Q: The target is an ABM domain-containing protein.

Target sequence: MSEIINLQATFIPNEGESFRVKLALDIAIEQVVEEAGCIQYEITEESNDKIVLTEQWASKEDLDAHSKGIAVQDLNESLSALLAEPVKLERS

Starting minibinder sequence: SEEVRRRERAIEEFLEIARDDGALRASLEAGAAVWRKSKRGEPLSRAELRTLFDLLARIHKFILKLEGATDEEWRVAGIVVQAAREAIHAARRQ

All structures and effects here come from comparing computed models of the interface, not from measurement.

The first step is V81->F in the binder. How does it fare?

A: It is predicted to bind far more weakly. V81, on the binder's helix 4, rests against target L23 and I27. Phenylalanine also reaches target D26 and E30, but binder F53 loses its contacts with target E30 and E34, and binder R92 loses its salt bridge to E30. The ring may be too bulky, pushing other parts of the interface apart. The starting design remains the template.

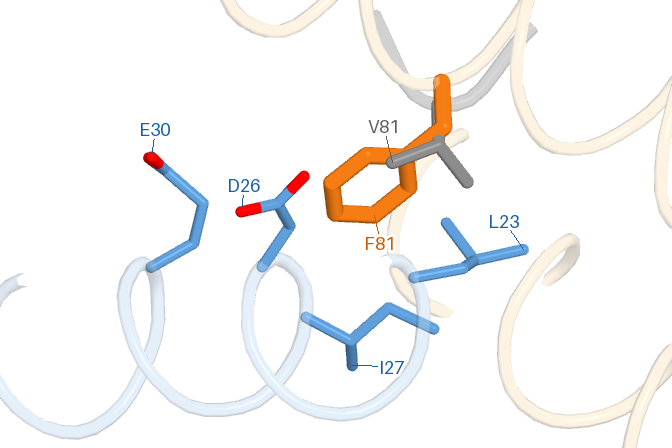
V81->F, with the old side chain in gray, the new one in orange, and target L23, D26, I27 and E30 in blue. Throughout, dashed lines are the polar contacts of just the one model drawn; some don't hold up in repeat predictions, and the text doesn't count them.

Q: What does D71->R do?

A: The ranking is about the same, so D71 stays. This helix 4 aspartate touches target F19 and forms a salt bridge with target R20. Arginine keeps only the F19 contact, while binder L56 gains one with target I27. Since reversing the charge is tolerated, the bridge seems to contribute little.

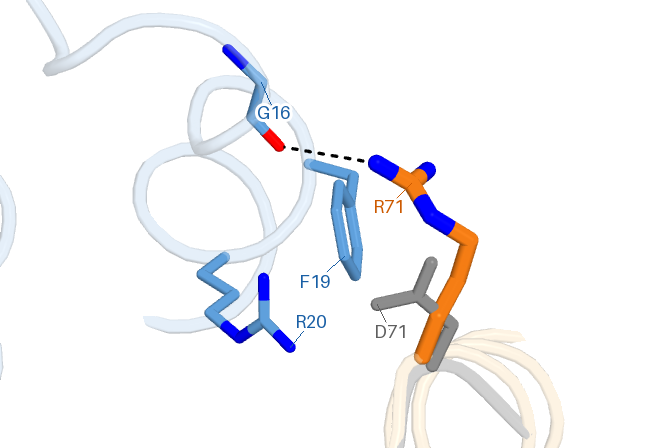
D71->R beside target G16, F19 and R20.

Q: And G78->I?

A: Predicted affinity hardly moves, and the template keeps glycine. G78 on helix 4 only grazes target L23, whereas isoleucine lies against both F19 and L23. There appears to be room for a hydrophobic side chain, but filling it brings no clear benefit.

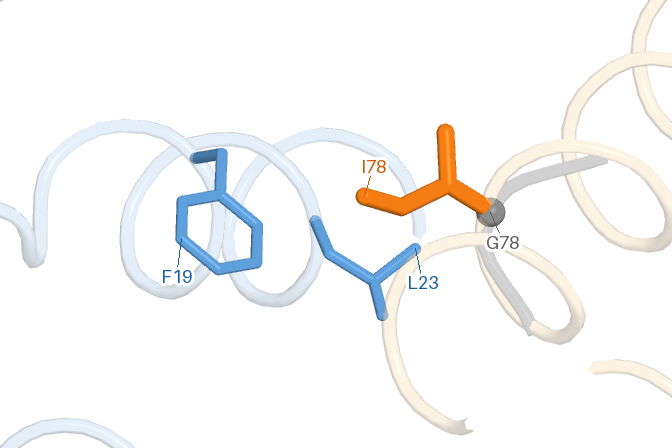
G78->I with target F19 and L23.

Q: What happens with L64->H/R92->V?

A: The pair is computed to be strongly unfavorable and is dropped. In the template, L64 on helix 3 sits against target E77 and S78, and R92 on helix 4 forms salt bridges with target E30 and E34. The variant cannot be placed reliably on the target, so its contacts are unknown. Valine cannot form those bridges, and histidine brings a polar ring to position 64, but the two effects cannot be separated.

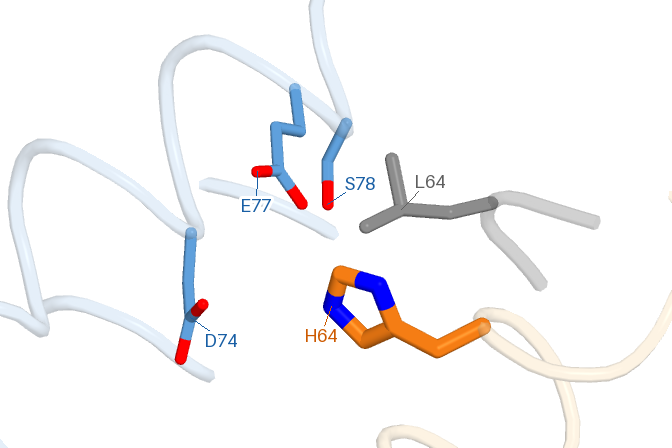
L64->H near target D74, E77 and S78.

Q: How about D71->H/R92->I?

A: This ranks far worse, leaving the template as it is. The edits remove the binder charges that pair with target R20 and with target E30 and E34, and no dependable binding arrangement emerges. Because position 71 tolerates arginine, losing binder R92 is the likelier cause, though neither edit is tested alone.

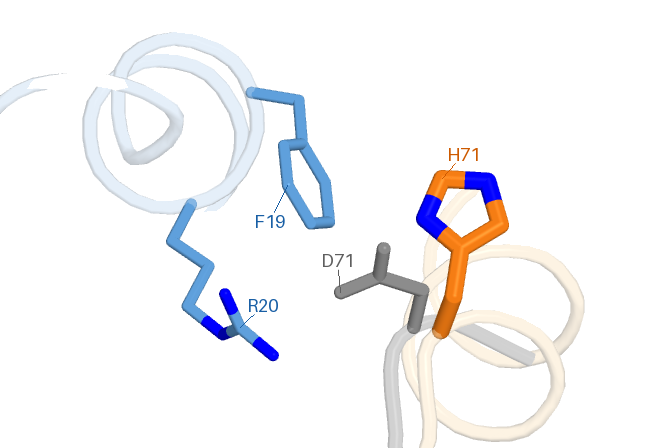
D71->H next to target F19 and R20.

Q: What comes of Q82->Y/R85->K?

A: Predicted affinity is lower, and neither helix 4 edit is kept. Tyrosine preserves the glutamine's hydrogen bond to target D26, rests against that residue and adds a hydrogen bond to target K22. Binder R85 forms salt bridges with both target D26 and E30, whereas lysine bridges only to E30 and hydrogen-bonds to the backbone of D26. Arginine's broad charged group may be better at spanning two acids, although the tyrosine could also be responsible.

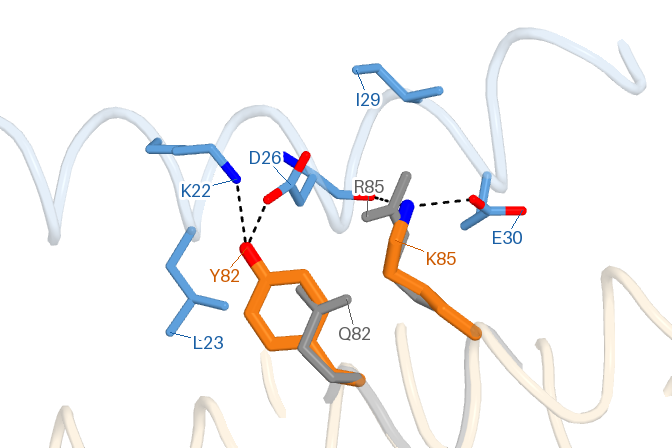
Q82->Y/R85->K among target K22, L23, D26, I29 and E30.

Q: Where does H89->Y rank?

A: It ranks worse, so histidine stays. H89 on helix 4 lies against target E30 and hydrogen-bonds to it, while tyrosine makes no consistent contact with the target. Tyrosine can donate a hydrogen bond too, but its greater length probably puts the donor out of position.

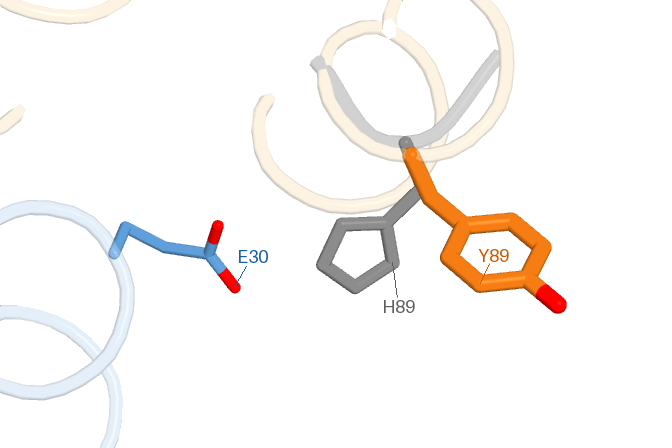
H89->Y with target E30.

Q: What is the effect of R85->Y?

A: The variant is predicted to bind much more weakly and is set aside. Binder R85 pairs with target D26 and E30, and with tyrosine there the complex has no trustworthy geometry. The edit does remove a positive charge near target K22, but the two salt bridges apparently matter more than that repulsion.

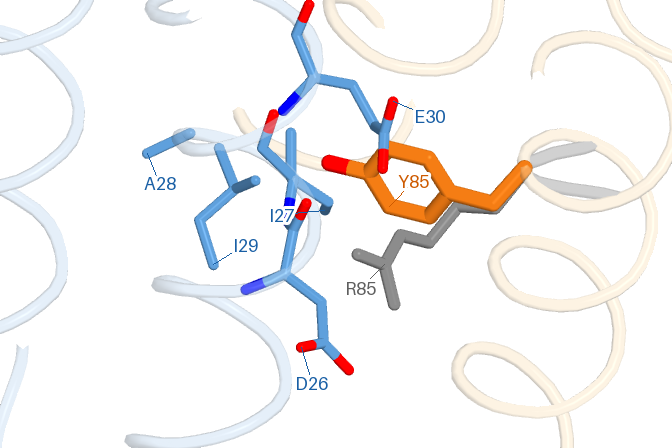
R85->Y laid onto the earlier design's pose, with target D26, I27, A28, I29 and E30.

Q: What about H60->Q?

A: It is computed to be favorable and becomes the template. H60 on helix 3 touches target I27, D74 and S78 and hydrogen-bonds to S78. Glutamine keeps only the I27 contact in this model, so the contacts do not explain the gain. A flexible side chain may simply fit more easily than the ring.

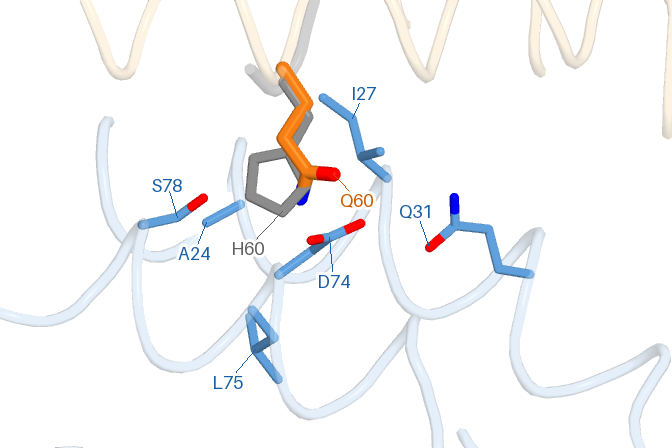
H60->Q among target A24, I27, Q31, D74, L75 and S78.

Q: How does L64->A compare with that template?

A: Predicted affinity is higher, and alanine is carried forward along with Q60. It still touches target E77 and S78, and other helix 3 residues gain contacts: binder L56 and I59 meet target I27, and the backbone of binder F53 hydrogen-bonds to target Q31. The smaller side chain plausibly lets the helix settle closer.

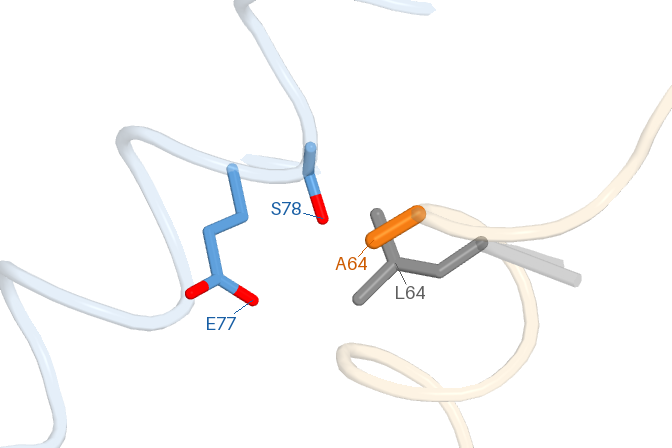
L64->A beside target E77 and S78.

Q: The next step is D71->E. What does it give?

A: It ranks worse, so the template retains D71. The aspartate's salt bridge to target R20 disappears, and glutamate finds no lasting contact in its place. Even an edit that preserves charge can break a pairing. Still, arginine here lacks the bridge without penalty in the earlier template, so that loss alone is an incomplete explanation.

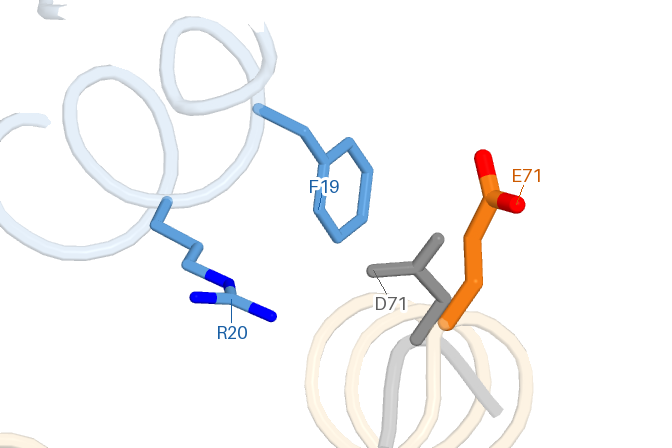
D71->E near target F19 and R20.

Q: And R85->L?

A: Predicted affinity is far lower, and arginine stays. Leucine offers hydrophobic surface but no charge to pair with target D26 and E30, and the variant has no reliable placement on the target. Together with the tyrosine result, this suggests that the position depends on charge pairing.

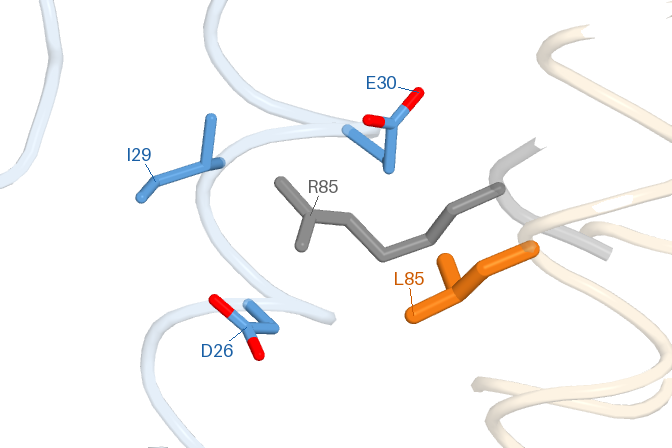
R85->L with target D26, I29 and E30.

Q: How does A64->L/R92->K fare?

A: It ranks far worse, and both edits are discarded. Binder R92 forms salt bridges with target E30 and E34 and a hydrogen bond to the E30 backbone, while lysine keeps only the E34 bridge. Leucine touches target E77 and S78 as alanine does, but binder F53 loses its backbone hydrogen bond to target Q31, and binder Q60 loses the packing and hydrogen bond it now has with target A24. Undoing the favorable alanine edit probably accounts for part of the drop, and lysine's reduced bonding may add to it.

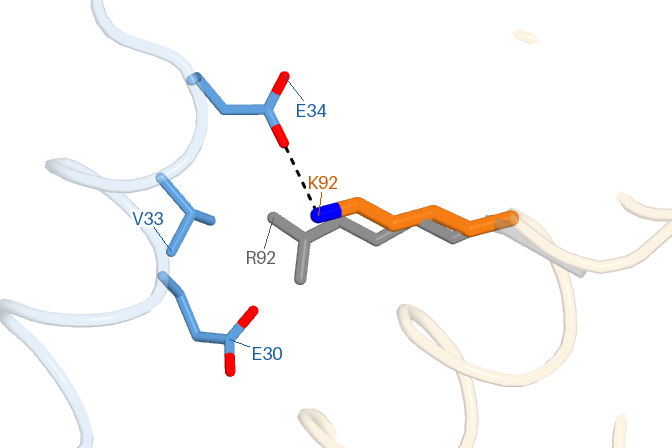
R92->K next to target E30, V33 and E34.

Q: What does L28->I do in the binder?

A: It is computed to be neutral and is not kept. Neither side chain at this helix 2 position has a persistent contact with the target. A hydrogen bond from binder Q82 to target D26 reappears elsewhere, without a clear effect on the ranking.

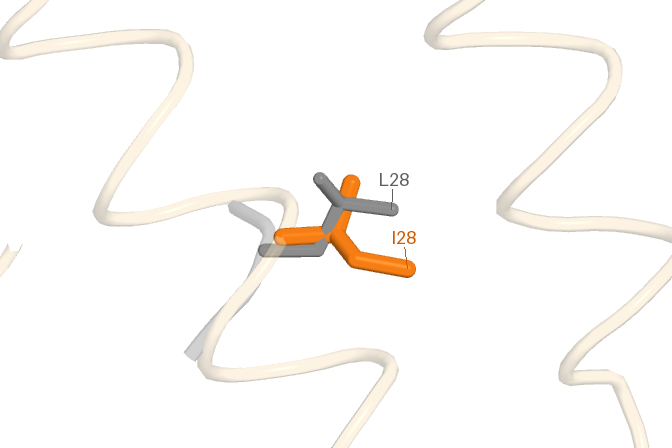
L28->I, with no target residue close enough to be drawn.

Q: What happens with L56->R?

A: It is computed to be highly unfavorable, so leucine remains. L56 on helix 3 nestles against target I27 and E30, and the arginine variant yields no convincing bound arrangement. A positive charge might seem suited to the nearby glutamate, but a long, charged side chain probably fits poorly against the hydrophobic isoleucine.

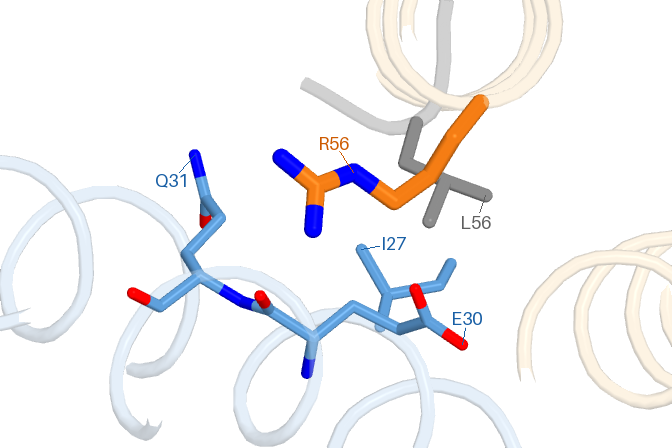
L56->R beside target I27, E30 and Q31.

Q: And the pair F53->L/A77->I?

A: This variant is predicted to bind more tightly, and both edits enter the template. On helix 3, leucine keeps the phenylalanine's contacts with target E30 and E34 and its backbone hydrogen bond to target Q31. On helix 4, isoleucine only brushes target L23, as alanine does. Binder D71 also loses its salt bridge to target R20. These contacts do not account for the improvement, and neither edit can be credited alone.

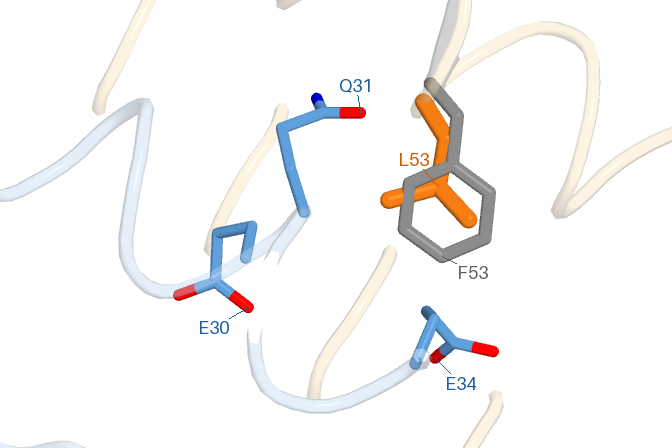
F53->L with target E30, Q31 and E34.

Q: Where does Q60->I rank?

A: About level with the template, which keeps glutamine. In this template, Q60 touches target A24, I27 and D74 and hydrogen-bonds to target S78 and the A24 backbone. Isoleucine rests against all of these residues without the hydrogen bonds. Hydrophobic packing may make up for the lost polar interactions.

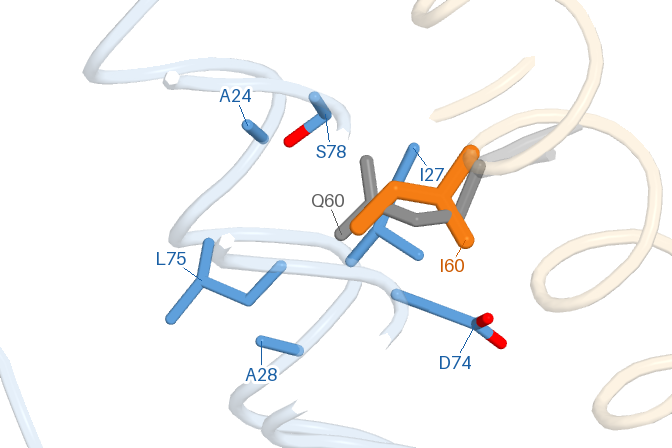
Q60->I among target A24, I27, A28, D74, L75 and S78.

Q: What is the effect of I63->G?

A: Predicted affinity is essentially unchanged, and I63 is retained. This helix 3 isoleucine leans on target L23, while glycine only skims target R20. The contact with L23 appears dispensable here, perhaps because binder W74 and V81 also cover that residue.

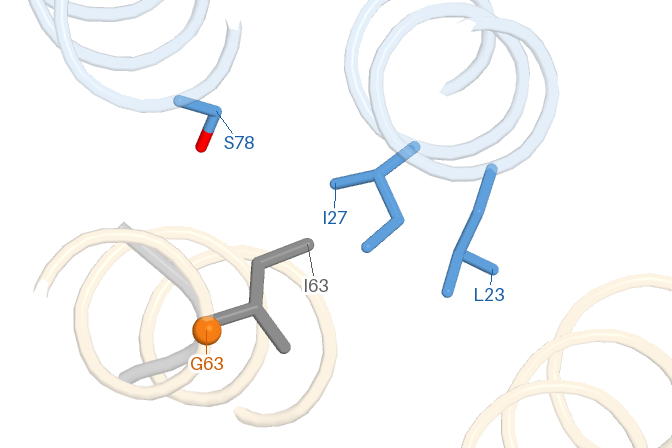
I63->G near target L23, I27 and S78.

Q: How about Q82->M?

A: It ranks about the same, so the template stands. Binder Q82 hydrogen-bonds to target D26, whereas methionine does not engage the target consistently. That bond seems to add little, possibly because binder R85 already pairs with the same aspartate.

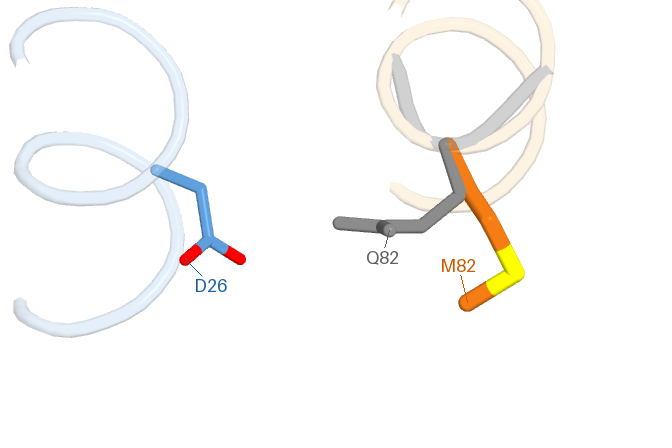
Q82->M with target D26.

Q: Which design ranks best overall?

A: The one carrying F53->L/H60->Q/L64->A/A77->I. It ranks far better than the starting design, and its interface is predicted with confidence.

Its sequence is: SEEVRRRERAIEEFLEIARDDGALRASLEAGAAVWRKSKRGEPLSRAELRTLLDLLARIQKFIAKLEGATDEEWRVIGIVVQAAREAIHAARRQ

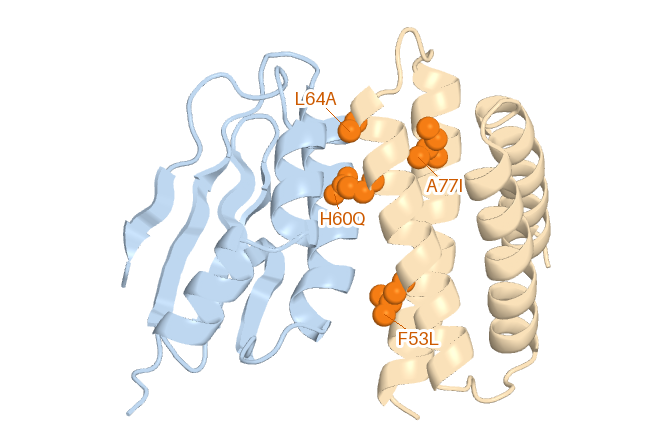
The whole final complex, with the target in pale blue, the binder in pale orange, and the side chains that differ from the start as orange spheres.

Q: What does this target want from a binder?

A: The predictions favor two helices that cover the target's hydrophobic F19, L23 and I27 while supplying partners for its acidic D26, E30 and E34. On binder helix 4, that means arginine at 85 to span target D26 and E30, and histidine at 89 to hydrogen-bond to E30. Arginine at 92, spanning target E30 and E34, also looks important, though the evidence comes only from paired edits.

For packing, the predictions favor moderately sized aliphatic residues, with binder L56 and V81 against target I27. Binder W74 covers target F19, R20 and L23, binder I59 touches target I27, and binder K61 pairs with target D74, but none of these is varied. On helix 3, alanine is preferred to leucine at 64 and glutamine to histidine at 60, where isoleucine does about as well as glutamine. Binder L53 and I77 are favored as a pair.

The edits to avoid, by these predictions, are an aromatic ring at binder position 81, arginine at 56, tyrosine at 89, glutamate at 71 and uncharged residues at 85, and replacing R92 looks risky. Binder positions 28, 63, 78 and 82 tolerate the edits tried but gain nothing from them.